# Minibinder design against the Wilnyevirus minor tail protein

Target, the Wilnyevirus minor tail protein (possibly one domain of it): MSWQVELTKSLDEEGIVAYDVLDSTGHSLRVDVGTRQAIEIYRRGSAIGFSILEWDETGGLISEEHHTSIGLGEPTPVTIPLLVDITTSIYSEYE

Starting minibinder: DRRRQLRRLKIELRILRARYNFVPANSPDEDFELAEGIFELLEVIFEYVRFSEDNGLDIDFDSVFRILEVIAELIEELLRRQQQ

Structure prediction before any mutation:
Amino acid sequence: MSWQVELTKSLDEEGIVAYDVLDSTGHSLRVDVGTRQAIEIYRRGSAIGFSILEWDETGGLISEEHHTSIGLGEPTPVTIPLLVDITTSIYSEYE
Amino acid sequence: DRRRQLRRLKIELRILRARYNFVPANSPDEDFELAEGIFELLEVIFEYVRFSEDNGLDIDFDSVFRILEVIAELIEELLRRQQQ
């Protein structure tokens, strides 16, 4: 919860709107990009994962593209500035 | 789908670059010029792809994939050197 609030606030300072989503696995953040796509940012244990979601015209989820998780078995600390940098970098692919 | 594969690779490379740039103080001094050159080359390739997509030009996917995979290996090596 608190990492979602901090990341949302930091992304807003960069002009990027993020919103909270709650599902069966817990809270995640989403950032809408492109046409019917979103970046989904989620925690799995101590790691943070990034996925690209895509929906069809009727709102059905047609793709969930998982990308490298951060903090899983590697020494790079998972911090809000790092998450902001990754998110803005991915966001730029859709501008 | 070659375009989807390319986008996936571009995103992975942006993640690798972000991880490297986050902790620059841990990098060996001799790596800074190499990293700068690699990241400049990466941006050139990203702009080539964006320009080609925007103008409906054919992309030489085999050449782009080959170059980007080499860049990914180089950034991964730079990351390993930061963490020693």

All structures and binding outcomes here are computed predictions, not measurements.

## Trial 1: E to R at position 12

Changing E to R at position 12, in the binder's first helix, made predicted binding far weaker than for the starting design, which served as the baseline. E12 had rested against target loop residue H67 and hydrogen-bonded to H67, T68 and the T68 backbone. The mutant could not be placed reliably on the target. Arginine donates hydrogen bonds, so it probably could not replace a carboxylate that accepts them.

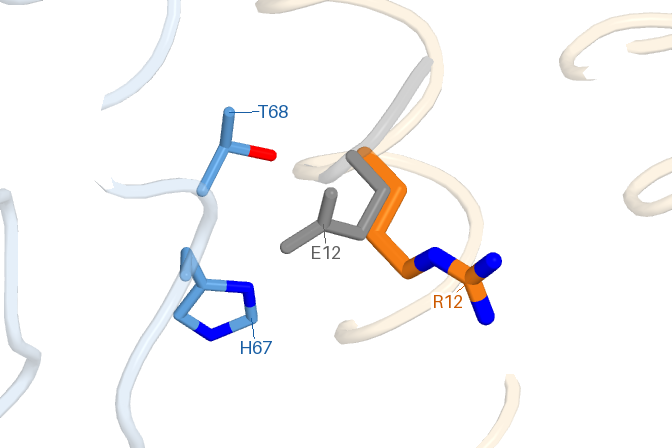
E to R at position 12 beside H67 and T68, with the old side chain gray, the new one orange and target residues blue. These views use one predicted model apiece and draw its polar contacts as dashes; a bond that most other predictions lack is treated as absent in the text.

## Trial 2: E to S at position 12

The calculation strongly disfavored E to S at position 12, and gave no dependable binding mode. Serine can accept a hydrogen bond, but it is uncharged and much shorter than glutamate, so target H67 and T68 may have been beyond its reach.

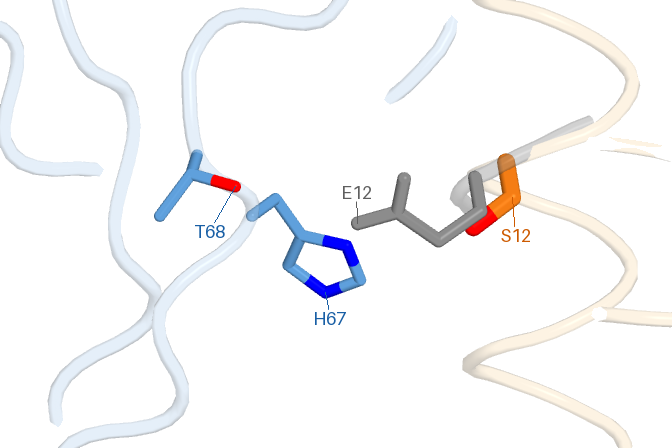
E to S at position 12, with target H67 and T68.

## Trial 3: R to S at position 4, R to K at position 50

With R to S at position 4 and R to K at position 50, predicted affinity decreased. R4 had formed a salt bridge with target strand residue E54, while R50, in the binder's second helix, hydrogen-bonded to the backbone of target S92 and E95. The mutant's placement was uncertain. Serine cannot form a salt bridge and lysine has fewer donor groups than arginine, so either change could have contributed.

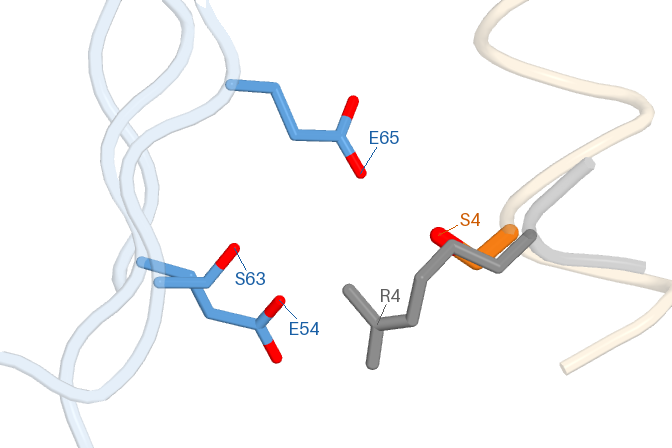
R to S at position 4, near target E54, S63 and E65.

## Trial 4: R to M at position 8, R to S at position 50

Computed binding went down for R to M at position 8 combined with R to S at position 50. M8 still lay against target E65 and H67, but lacked R8's salt bridge to E65 and its hydrogen bond to the H66 backbone. S50 made no lasting target contact. Methionine thus imitated only the nonpolar stalk of arginine, although the cost cannot be divided between the two mutations.

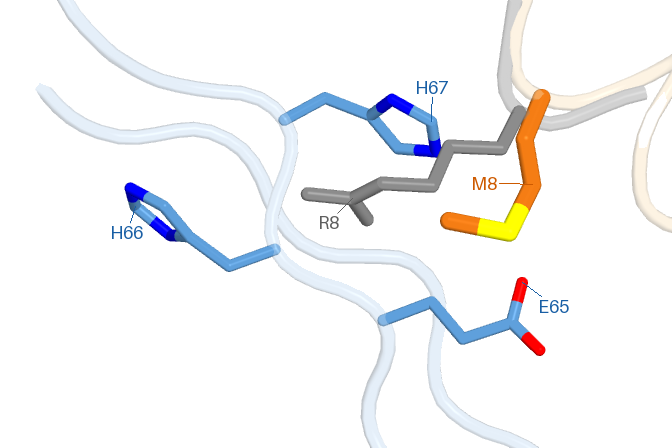
R to M at position 8, with target E65, H66 and H67.

## Trial 5: R to N at position 14, A to R at position 18

The variant with R to N at position 14 and A to R at position 18 was a much poorer predicted binder. R14 had lain along target S89 and E93, with a hydrogen bond to S92 and a salt bridge to E93. A18 had sat against D85 and I86 of the same target helix. No clear complex emerged. Lost charge and reach at 14, crowding at 18, or both could account for this.

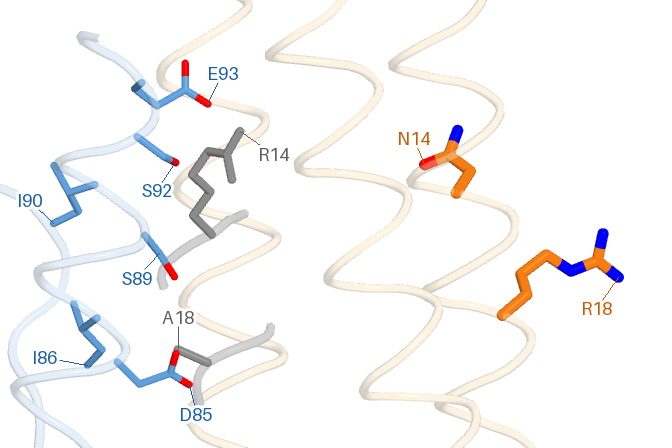
R to N at position 14 and A to R at position 18, overlaid on the baseline pose near target D85, I86, S89, S92 and E93.

## Trial 6: E to R at position 12, Q to L at position 83

Pairing E to R at position 12 with Q to L at position 83 made predicted binding far weaker. Q83, in the binder's third helix, had only grazed target T76, whereas E12 had bonded to target H67 and T68. The binding mode was unresolved. R12 alone had already caused a large drop, so the result says little about L83.

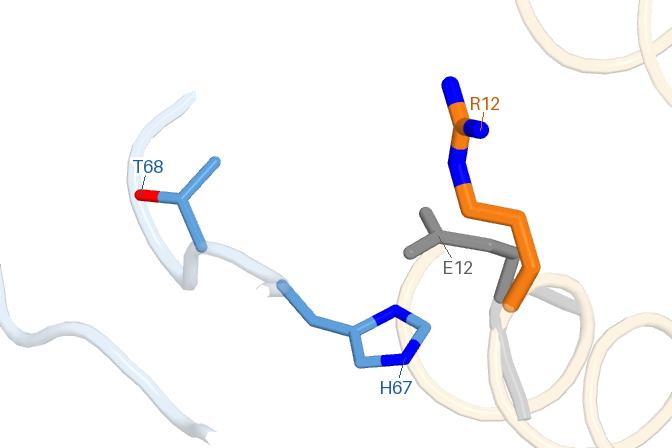
E to R at position 12, next to target H67 and T68.

## Trial 7: K to P at position 10, R to Y at position 50

Predicted affinity decreased sharply with K to P at position 10 and R to Y at position 50. The pair removed K10's salt bridge to target E93 and the arginine that had bonded to the backbone of target S92 and E95. The model found no convincing placement. Proline lacks a backbone NH and may also have distorted the binder's first helix, but neither mutation was tested alone.

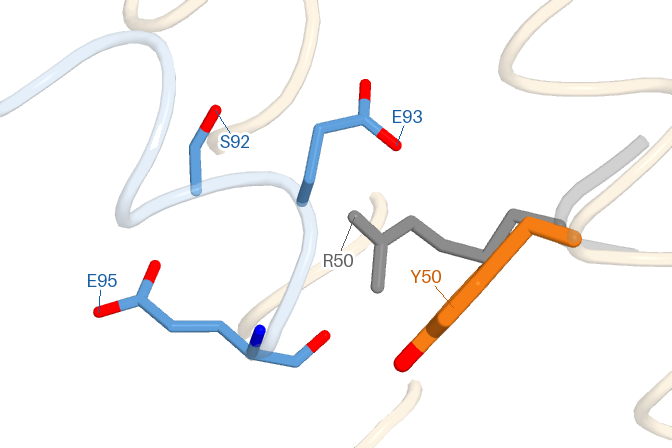
R to Y at position 50, overlaid on the baseline pose beside target S92, E93 and E95.

## Trial 8: R to F at position 4, K to N at position 10

R to F at position 4 together with K to N at position 10 was heavily disfavored by the calculation. R4 and K10 had paired with target E54 and E93, respectively, and neither neutral replacement can form a salt bridge. The mutant had no trustworthy pose, so lost charge pairing is a plausible cause that cannot be assigned to either site.

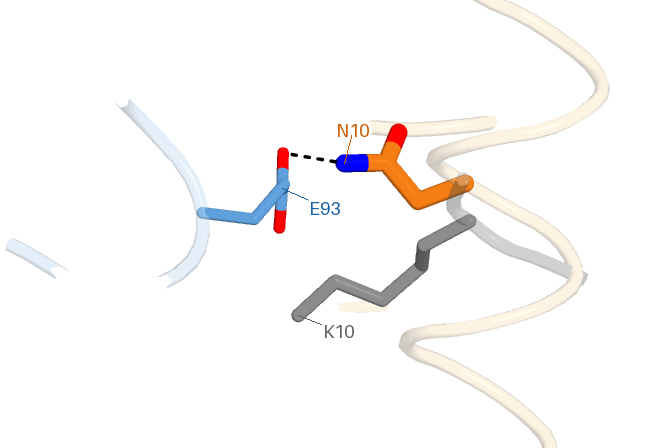
K to N at position 10, with target E93.

## Trial 9: R to T at position 8

On its own, R to T at position 8 gave a poorer predicted binder, with an uncertain position on the target. Short, neutral threonine was unlikely to reproduce R8's contacts with target E65, H66 and H67. Like the earlier methionine, it lacks the charged tip, which suggests that this part of arginine mattered.

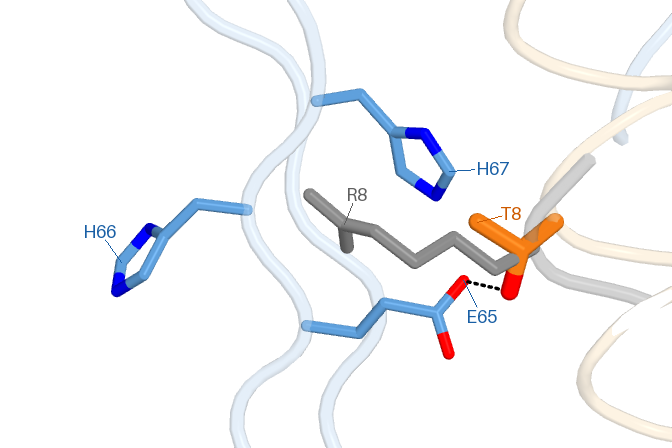
R to T at position 8, near target E65, H66 and H67.

## Trial 10: I to V at position 11

Computed binding went down steeply after I to V at position 11. I11 had nestled among target I52, H67, I90 and Y94, a largely hydrophobic cluster where strand, loop and helix meet. The valine variant could not be positioned with confidence. Valine is just one carbon smaller, which suggests that this site needed to be filled closely.

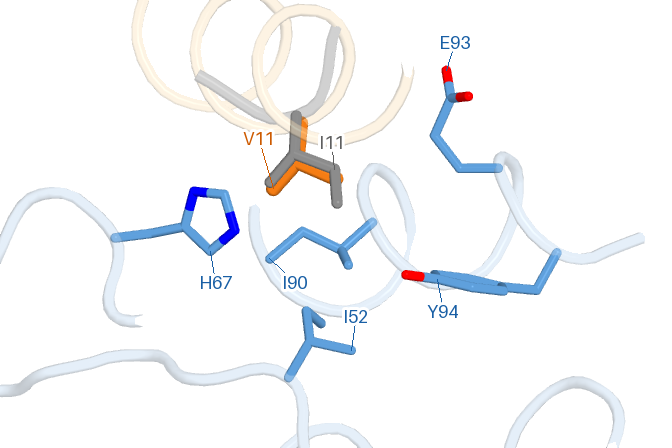
I to V at position 11, overlaid on the baseline pose among target I52, H67, I90 and Y94.

## Trial 11: E to T at position 12

E to T at position 12 made predicted binding much weaker, again without a reliable complex. Arginine, serine and threonine had now all fared badly here. None combines glutamate's reach with its negative charge, the likely basis of its hydrogen bonds to target H67 and T68.

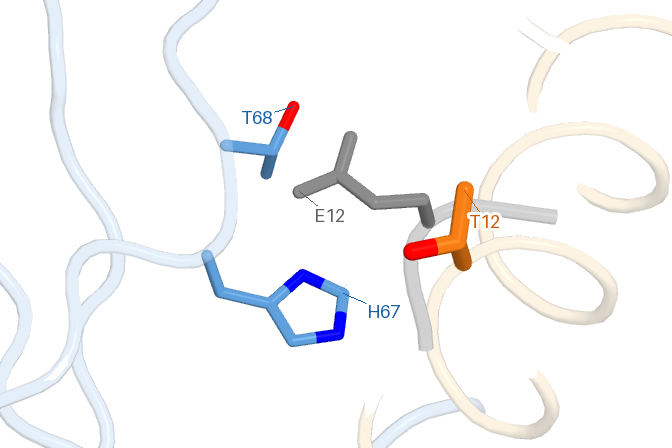
E to T at position 12, beside target H67 and T68.

## Trial 12: F to L at position 22

Predicted affinity decreased with F to L at position 22. The phenyl ring, toward the far end of the binder's first helix, had covered target T79 and L82, whereas leucine reached only L82. Both side chains are hydrophobic, so the difference probably lay in the ring's broader surface.

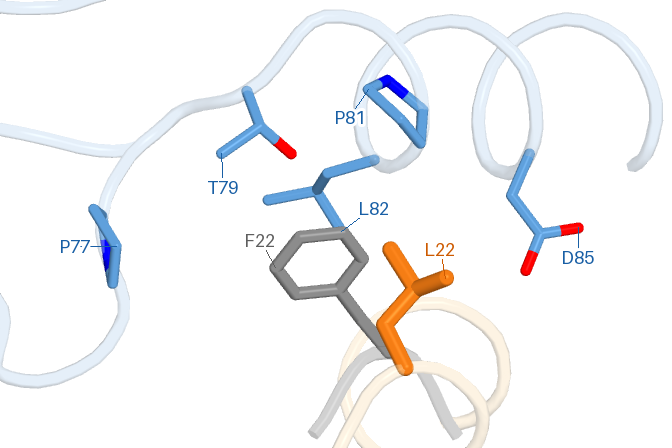
F to L at position 22, with target T79, L82 and their neighbors.

## Trial 13: R to H at position 14, R to K at position 50

R to H at position 14 with R to K at position 50 left predicted binding about the same. H14 stayed against target S89 and E93, replacing the salt bridge to E93 with a hydrogen bond and losing the bond to S92. K50 had no persistent target contact. Elsewhere, binder R19 gained a hydrogen bond to target T76, and binder L79 met target P75 and T76, perhaps offsetting the losses. The baseline was kept.

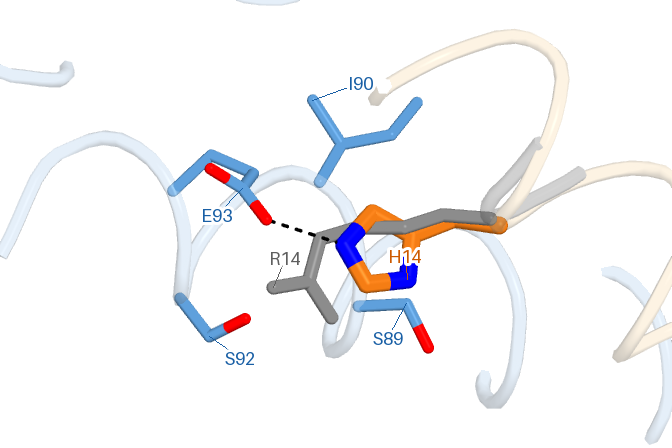
R to H at position 14, near target S89, S92 and E93.

## Trial 14: R to I at position 4

The mutation R to I at position 4 produced a far poorer predicted binder, whose placement was unclear. Isoleucine offers no charge to pair with target E54. Variants carrying serine or phenylalanine here had also declined, but this trial isolated the position and pointed to the salt bridge as important.

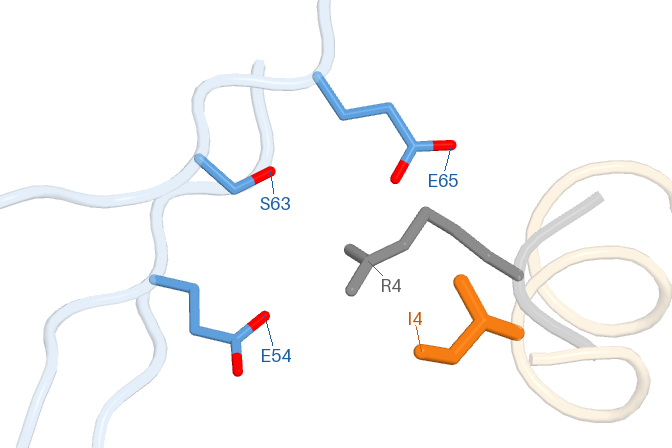
R to I at position 4, with target E54, S63 and E65.

## Trial 15: I to V at position 67

Computed binding went up with I to V at position 67, and this variant became the baseline. The residue lies in the binder's third helix, and neither side chain made sustained contact with the target. Contacts therefore do not explain the gain, though a subtle adjustment within the binder is possible.

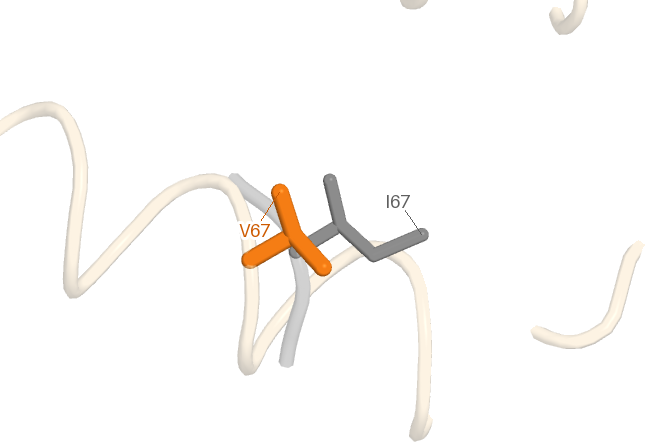
I to V at position 67, with no target residue close enough to be drawn.

## Trial 16: I to L at position 15

Against the V67 baseline, I to L at position 15 was strongly disfavored by the calculation. I15 had fitted against target H67 and I86, and the mutant yielded no credible pose. Leucine has the same size but branches farther from the backbone, so shape seems to have mattered beyond hydrophobicity.

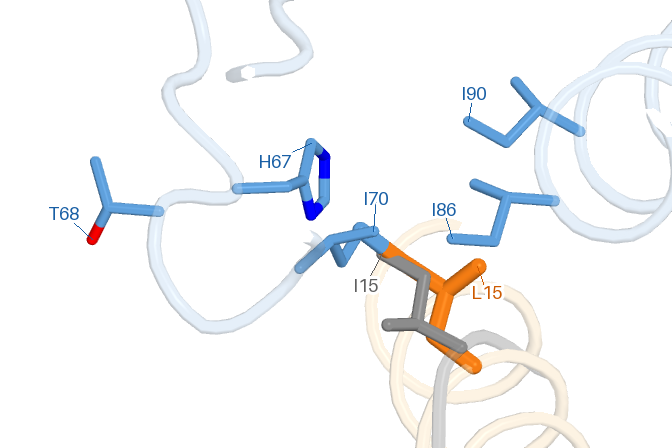
I to L at position 15, among target H67, I70, I86 and I90.

## Trial 17: R to K at position 14, A to D at position 18

Predicted binding was far weaker with R to K at position 14 and A to D at position 18, and the complex was poorly defined. Lysine kept the charge that R14 had paired with target E93. Aspartate, however, put a negative charge where A18 had touched target D85. Repulsion there is a reasonable suspect, although the mutations were not separated.

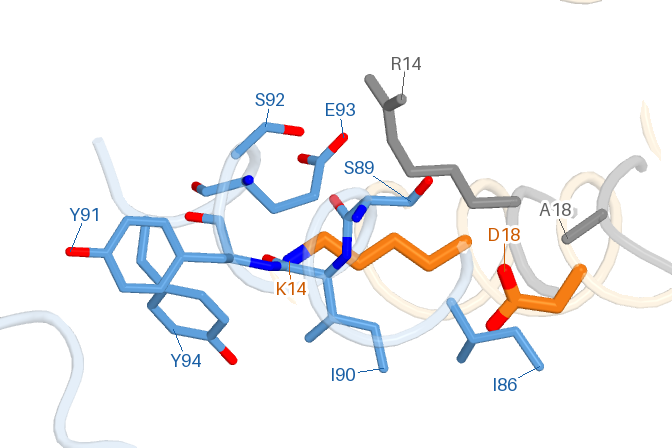
R to K at position 14 and A to D at position 18, overlaid on the baseline pose near target I86, S89 and E93.

## Trial 18: K to R at position 10, E to Q at position 76

Predicted affinity increased with K to R at position 10 and E to Q at position 76, and both were carried forward. R10 preserved lysine's close contact and salt bridge with target E93. Position 76, in the binder's third helix, stayed off the interface before and after. Binder R14 gained a hydrogen bond to the target S89 backbone and recovered the one to S92, absent in the V67 baseline. These bonds may have helped, but neither mutation can be credited alone.

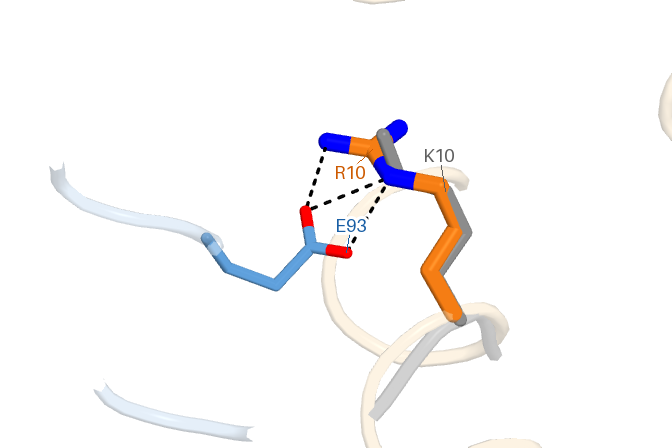
K to R at position 10, beside target E93.

## The resulting design

The best design carried R10, V67 and Q76. It was a far better predicted binder than the starting design, and its interface was modelled with confidence.

Final sequence: DRRRQLRRLRIELRILRARYNFVPANSPDEDFELAEGIFELLEVIFEYVRFSEDNGLDIDFDSVFRVLEVIAELIQELLRRQQQ

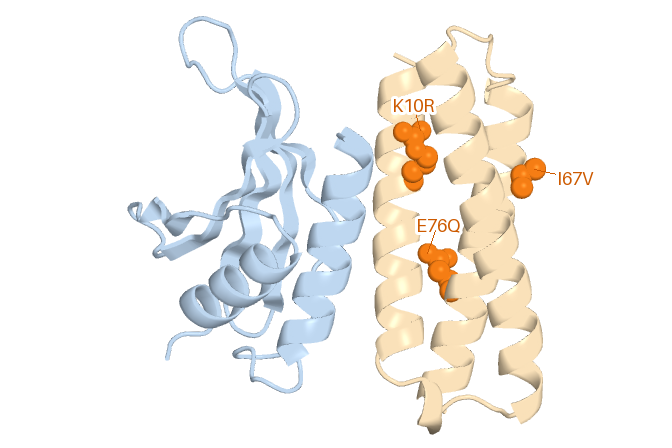
The final complex, with the target pale blue, the binder pale orange and side chains that differ from the start as orange spheres.

## What this target wants from a binder

The predictions favor an interface carried by the binder's first helix, with closely fitted nonpolar side chains. These are isoleucine at 11 among target I52, H67, I90 and Y94, isoleucine at 15 against H67 and I86, and phenylalanine at 22 over T79 and L82. Even conservative replacements were disfavored at all three.

Around this core, they favor positive side chains facing the target's glutamates: R4 for E54, R8 for E65, and R10 and R14 for E93. Position 12 instead calls for glutamate, to bond with target H67 and T68. Alanine suits position 18 beside target D85, though alternatives were tested only in pairs. Binder R50 adds bonds to the target backbone, but one variant with H14 and K50 held level without them.

The calculations argue against neutral residues at 4 and 8, replacing E12, and reshaping the hydrophobic core. More tentatively, they caution against proline at 10 and bulky or acidic residues at 18. The predicted gains came with conservative mutations that preserved the salt bridges or lay away from the target.